Biochemist: How does a binder grip a surface rich in methionine, whose greasy, flexible side chains offer little hydrogen bonding? That is the problem at this site on a bacterial SCP2 domain-containing protein.

The target is: MSVVRDYFEKTLPANIEADPDKAASIGAVYQFNITGEDAGTWAVDFTADENWVTVGPNADAQCTVIVSGTDFADMISGKLPGPQAFMMGKLKIEGDMGLAMKLGNVLG

The starting minibinder is: SPSPREAMLEALGRGDRVAAFRALADPEASDEDIERFGSALSFDEQGEAMFRYRASIPAGELTPEDERFFRRAREILMRVEEERRR

The predicted pose of the binder on its target:
């Protein structure tokens, strides 16, 4: 079972449903490009009422996050804080950097 | 006007870590000034300040000089943290 795929396709949608006001406060569309272990692309649309996470790219994404699958797993488990990942060069952000900051409060 | 070191130390004194890190973007800031910033804060606090400063730069306004600063600061602060953990 891919930890990354399980997170995007099961855990994250469940977390959004459990606290939809928190997700709505982000109000943006993201793309995650996971490299290396468990590589893949997912899009997360916090503006939606349902089906927040989709497999594949989303051309409307305002913020694209690029990170290895191993580092992403460490981030979602709490072992690697987002600001540390950014400092270490493990987390790359394309697009709106302010939206990336908002995402840290939801994913981590 | 204050030196980068003075501006950084003043900002740290008032708890403004983002302003402290921003002061180091000045070309006159030395590697030692960056090392002092790192030594004064936890690794998490350093990362948060760097991330917030980077986020304050609007899309399209990030210059090659800014990129060089972030790369230089990252290298120095990582070295300080590695030595601290030895």
């Amino acid at each position: 079972m891919s930890v990354v795929r399980d997170y995007f396709e099961k855990t994250l949608p469940a977390n959004i449903e459990a606290d939809p006001d928190k997700a709505a406060s982000i109000g943006a569309v993201y793309q995650f490009n996971i490299t290396g272990e468990d590589a893949g692309t997912w899009a997360v649309d916090f503006t939606a009422d349902e089906n927040w996470v989709t497999v594949g790219p989303n051309a409307d994404a305002q913020c694209t996050v690029i990170v290895s699958g191993t580092d992403f797993a460490d981030m979602i488990s709490g072992k690697l804080p987002g600001p540390q990942a950014f400092m270490m060069g493990k987390l790359k952000i394309e697009g709106d950097m302010g939206l990336a900051m908002k995402l840290g409060n939801v994913l981590g | 006007s204050p030196s980068p070191r003075e501006a950084m130390l003043e900002a740290l004194g008032r708890g403004d870590r983002v302003a402290a890190f921003r002061a180091l973007a000045d070309p006159e800031a030395s590697d030692e000034d960056i090392e002092r910033f790192g030594s004064a804060l936890s690794f998490d606090e350093q990362g948060e300040a760097m991330f917030r400063y980077r986020a304050s730069i609007p899309a399209g306004e990030l210059t090659p000089e800014d990129e060089r600063f972030f790369r230089r600061a990252r290298e120095i602060l990582m070295r300080v943290e590695e030595e601290r953990r030895r």

Structural biologist: All structures and binding outcomes here are computed, not measured. The binder's fourth and fifth helices cover target F86, M87, M88, M97 and M101. Each candidate makes swaps in the best binder so far, which we call the reference.

Biochemist: Would you expect F to M at position 51 to loosen the binder's hold?

Structural biologist: No, the predicted hold tightens. On the fourth helix, F51 meets target F86, M97, A100 and M101, whereas methionine meets P83, F86 and M101. Its flexibility may give a better fit. This becomes the reference.

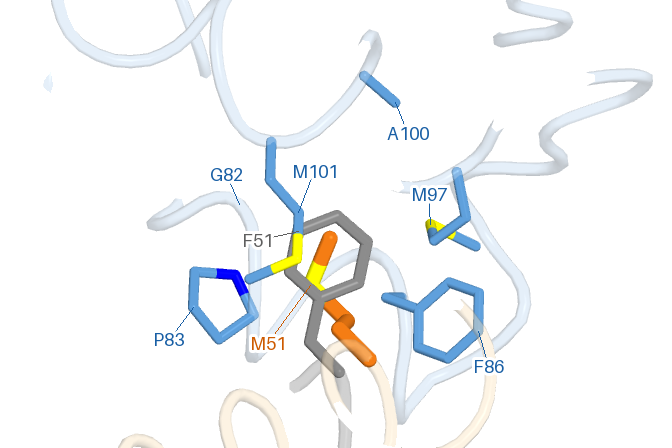
F to M at position 51, with the old side chain gray, the new one orange, and target residues including P83, F86 and M101 blue. In every panel, a dashed line is a polar contact in that particular model; the discussion ignores those that don't recur across predictions.

Biochemist: Good or bad for binding: A to K at position 59?

Structural biologist: Neither, by prediction. This loop alanine touches target G95, while lysine finds no lasting partner, so that contact seems dispensable. The reference keeps alanine.

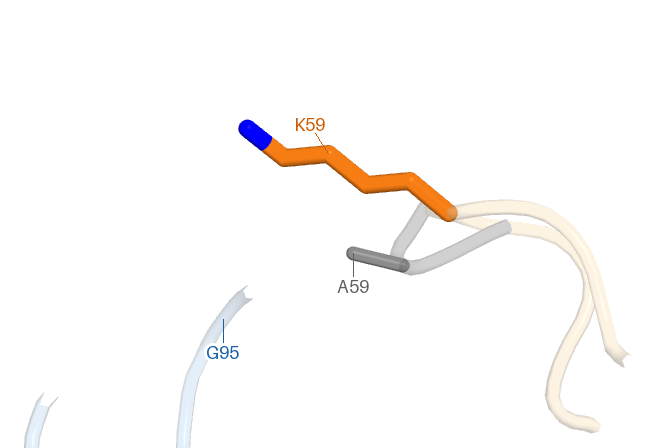
A to K at position 59, with target G95.

Biochemist: With M to R at 51, P to E at 64 and R to E at 74, is the binder stronger or weaker?

Structural biologist: Much weaker, as modelled, with no reliable placement. P64 has no steady contact to lose, but M51 sits among hydrophobic groups and R74 hydrogen-bonds to the backbone of target F86 and M87. The new charges there are plausible culprits.

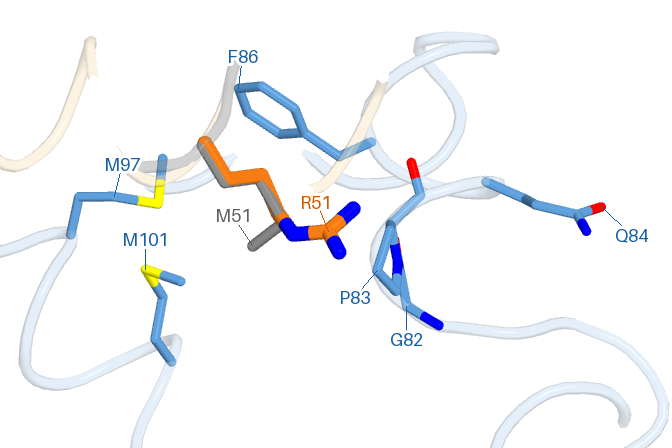
M to R at position 51, overlaid on the reference pose beside target P83, F86 and M101.

Biochemist: Do D to K at 44, R to S at 74 and L to I at 77 make a weaker or stronger partner?

Structural biologist: Far weaker, the prediction suggests, and the binding arrangement is uncertain. In the reference, D44 hydrogen-bonds to target Q84, while R74 and L77 rest against target M87. No single swap can be blamed.

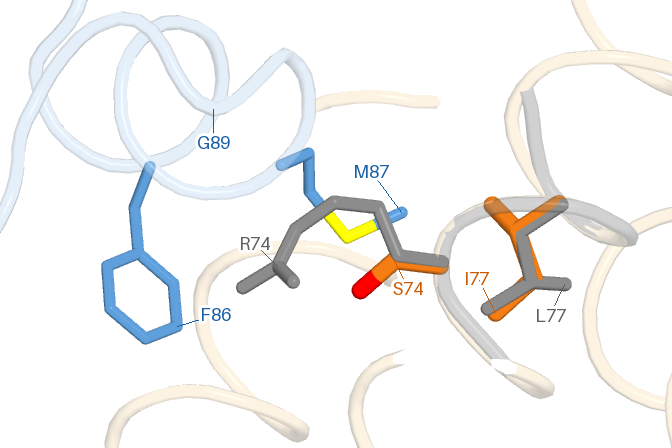
R to S at 74 and L to I at 77, overlaid on the reference pose near target F86, M87 and G89.

Biochemist: Does the binder stick better with F to E at 43, D to N at 44 and A to V at 55?

Structural biologist: No, predicted binding is much worse. Position 43 loses target M88, position 44 loses its hydrogen bond to target Q84, and binder L77 leaves target M87. Valine adds contact with target G98 and M101, apparently without compensating.

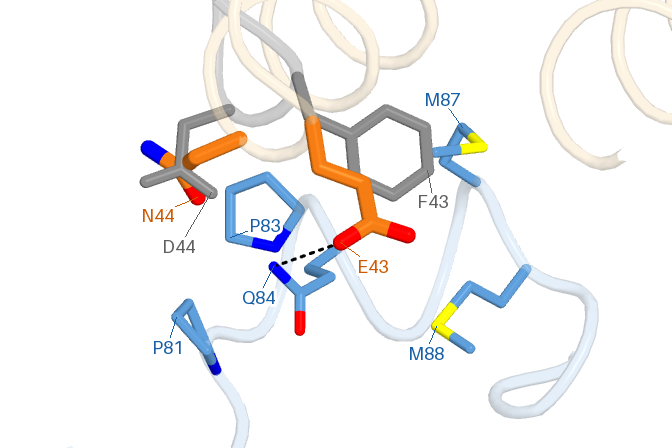
F to E at 43 and D to N at 44, with target Q84, M87 and M88.

Biochemist: Does F to W at position 43 favor binding or disfavor it?

Structural biologist: It strongly disfavors predicted binding. Tryptophan keeps target Q84 and M87 but loses M88, and binder D44 stops nestling against target Q84. The larger ring may fit awkwardly.

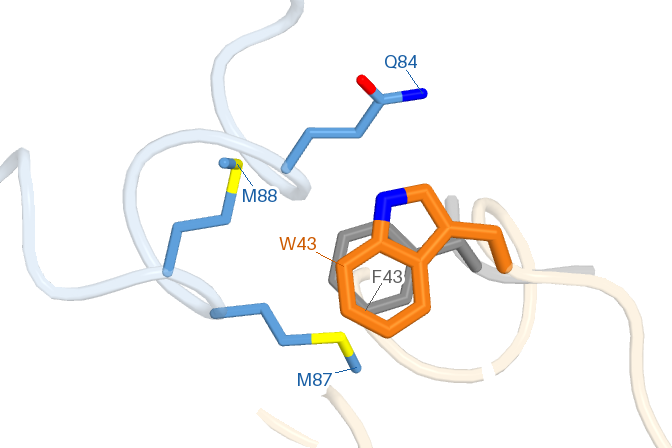
F to W at position 43, with target Q84, M87 and M88.

Biochemist: Would you expect R to P at 52, R to K at 54 and L to I at 77 to loosen the hold?

Structural biologist: Yes, the modelled hold loosens greatly, leaving no dependable pose. The original residues touch target M101, M97 and M87, respectively. Proline may disrupt the fourth helix, though its effect isn't isolated.

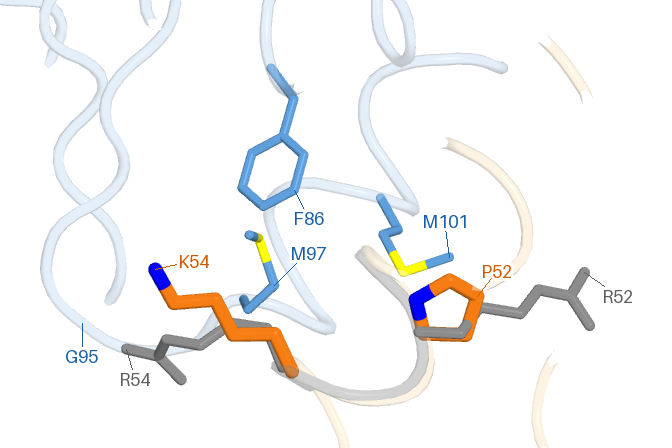
R to K at 54 and R to P at 52, with target F86, M97 and M101.

Biochemist: Good or bad: R to E at position 74 alone?

Structural biologist: Very bad for predicted binding. Arginine reaches from the fifth helix to the backbone of target F86 and M87, whereas glutamate only grazes F86. Being shorter and negative, it probably suits neither the backbone carbonyls nor the neighboring methionine.

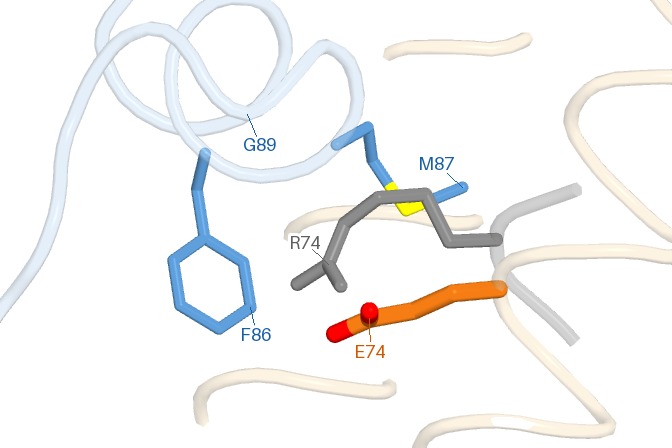
R to E at position 74, with target F86, M87 and G89.

Biochemist: Which describes E to H at 48, M to I at 51 and L to R at 77: stronger than the reference, or weaker?

Structural biologist: Far weaker, by prediction, with no trustworthy placement. E48 only skims target P83, but M51 and L77 make hydrophobic contacts that branching and charge, respectively, might upset.

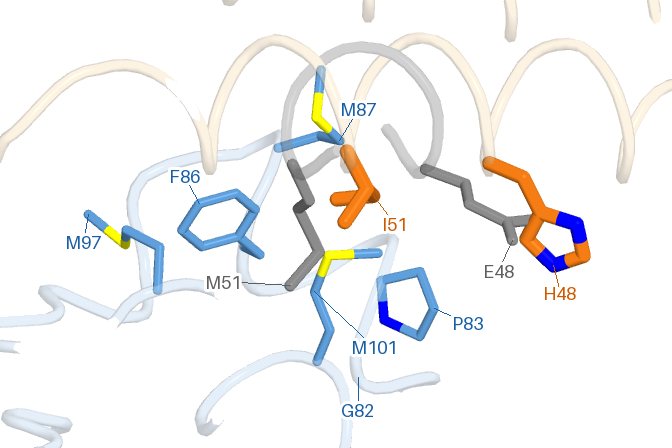
M to I at 51 and E to H at 48, with target P83, F86 and M101.

Biochemist: Is the candidate with M to L at 51, R to K at 52 and A to S at 55 a weaker or stronger partner?

Structural biologist: Much weaker, it appears from the model. Leucine loses target P83, lysine keeps target M101, and serine brings a hydroxyl against target M97 and M101. Binder R74 also loses its hydrogen bond to target F86. These effects can't be separated.

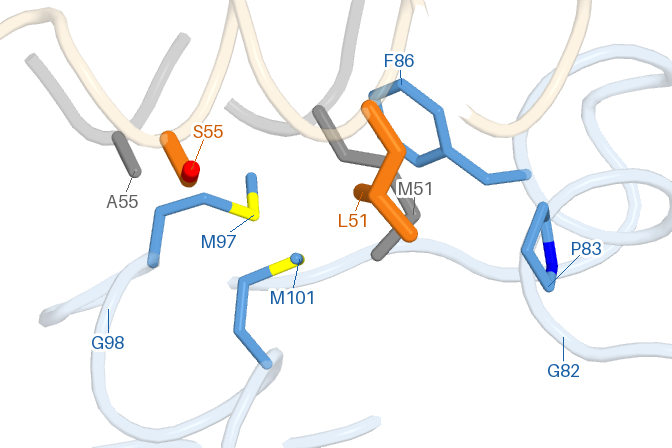
M to L at 51 and A to S at 55, with target P83, F86, M97 and M101.

Biochemist: Does A to L at position 55 make the binder stick better?

Structural biologist: No, computed binding is far worse. Leucine touches target M101 as well as M97, while binder R74 again loses its bond to target F86. Extra bulk may nudge the binder out of position.

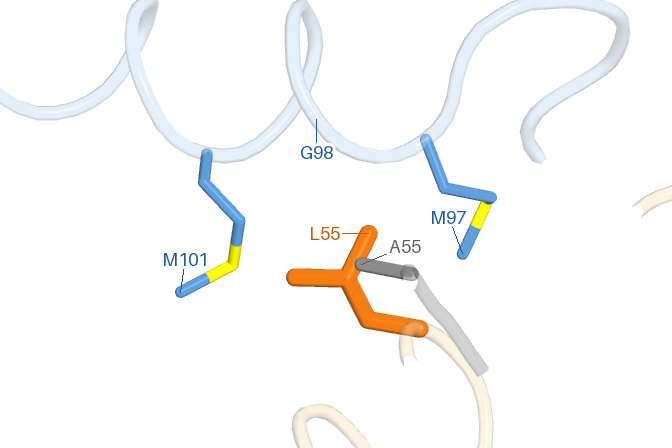
A to L at position 55, with target M97, G98 and M101.

Biochemist: Do F to W at 43, G to E at 47 and R to M at 74 favor binding?

Structural biologist: They heavily disfavor it in the prediction, and no clear pose emerges. G47 lightly brushes target P83 and M87, so glutamate may crowd them. Methionine cannot make arginine's hydrogen bonds, and tryptophan already fares poorly alone.

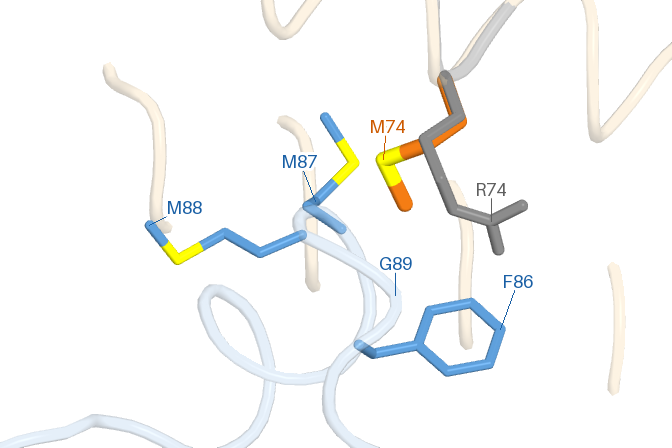
R to M at position 74, overlaid on the reference pose near target F86, M87 and M88.

Biochemist: Would you expect M to Q at position 51 to loosen the hold?

Structural biologist: Yes, the predicted hold loosens sharply. Glutamine keeps target P83, F86 and M101 and adds M97, so the contacts alone don't explain it. Burying a polar amide is probably costly.

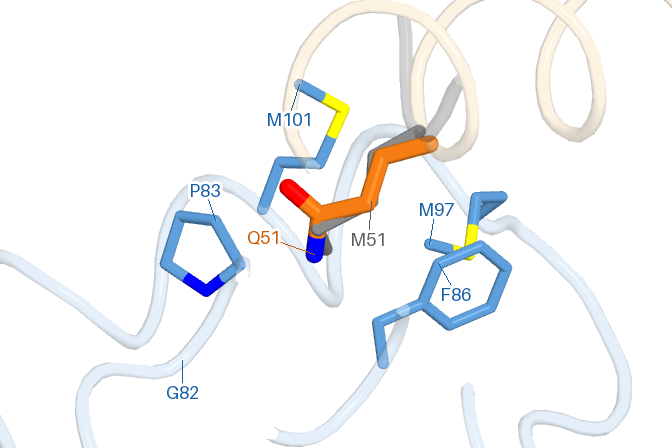
M to Q at position 51, with target P83, F86, M97 and M101.

Biochemist: Good or bad: F to W at 43, M to F at 51 and A to P at 59?

Structural biologist: Bad, as modelled. Tryptophan retains target Q84, M87 and M88 here, phenylalanine adds target M97, and position 59 trades target G95 for D96. Binder D44 loses its packing against target Q84, but the contacts offer no clear explanation.

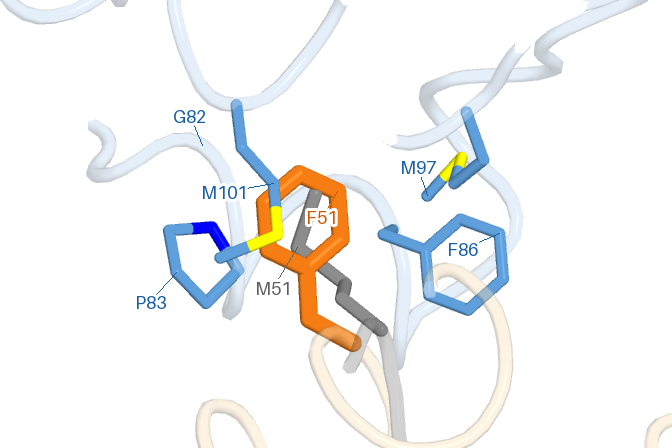
M to F at position 51, with target P83, F86, M97 and M101.

Biochemist: Do M to Y at 50, A to E at 59 and M to D at 78 give a stronger binder or a weaker one?

Structural biologist: A stronger one, by prediction. Tyrosine keeps target F86 and M87, glutamate leaves target G95, and aspartate gives up target M87 and only brushes M88. Binder M51 now also reaches target M97 and A100, while binder R74 gains target M88 but loses its backbone hydrogen bonds. Better packing may outweigh those losses, though no swap earns individual credit. All three enter the reference.

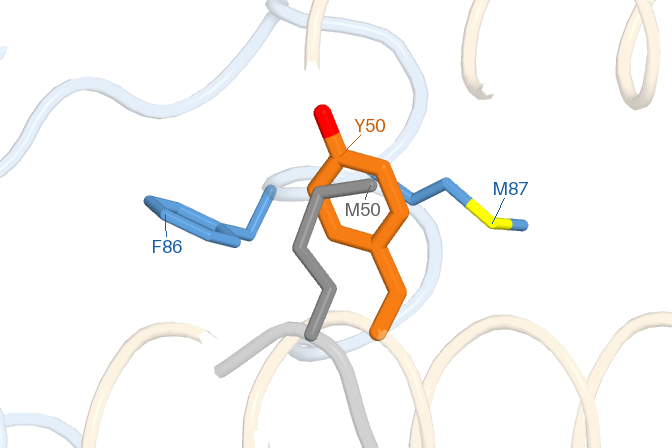
M to Y at position 50, with target F86 and M87.

Biochemist: Do Y to F at 50, R to K at 52 and A to G at 55 make a weaker or stronger partner?

Structural biologist: Far weaker, the model suggests. Positions 50 and 52 keep their partners and binder R74 regains a hydrogen bond to target M87, but glycine scarcely reaches target M97. It may also destabilize the helix, although the other swaps could contribute.

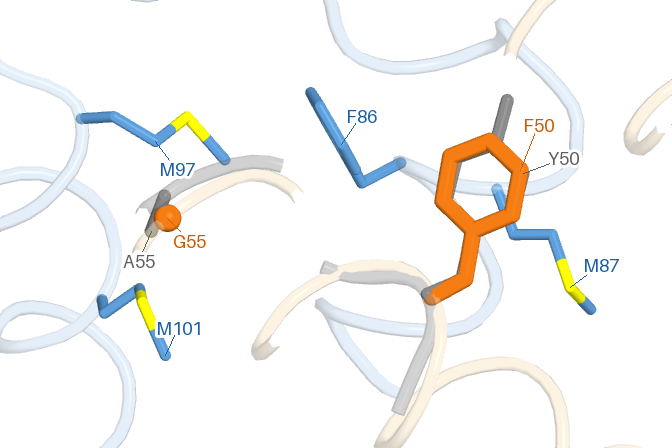
Y to F at 50 and A to G at 55, with target F86, M87, M97 and M101.

Biochemist: Which design comes out best overall?

Structural biologist: The one carrying Y50, M51, E59 and D78. Its predicted binding is far better than the starting design's, and its interface is confidently modelled.

Its sequence is: SPSPREAMLEALGRGDRVAAFRALADPEASDEDIERFGSALSFDEQGEAYMRYRASIPEGELTPEDERFFRRAREILDRVEEERRR

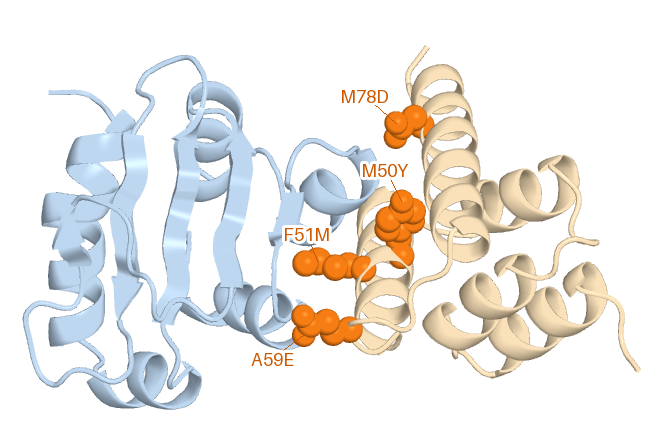
The final complex, with the target pale blue, the binder pale orange, and side chains that differ from the start as orange spheres.

Biochemist: So what does this target want from a binder?

Structural biologist: The predictions favor hydrophobic side chains of well-matched size: phenylalanine at 43 against target Q84, M87 and M88, flexible methionine at 51 among target P83, F86, M97, A100 and M101, and small alanine at 55 against target M97. Tyrosine at 50 fits over target F86 and M87, though its support comes from combined swaps.

Around these, they favor keeping binder D44 for its hydrogen bond to target Q84, and long arginines at 52, 54 and 74 lying against the target's methionines. The evidence is clearest for R74, even though its hydrogen bonds appear dispensable. They argue against polar residues at 51, tryptophan at 43, bulk at 55 and negative charge at 74.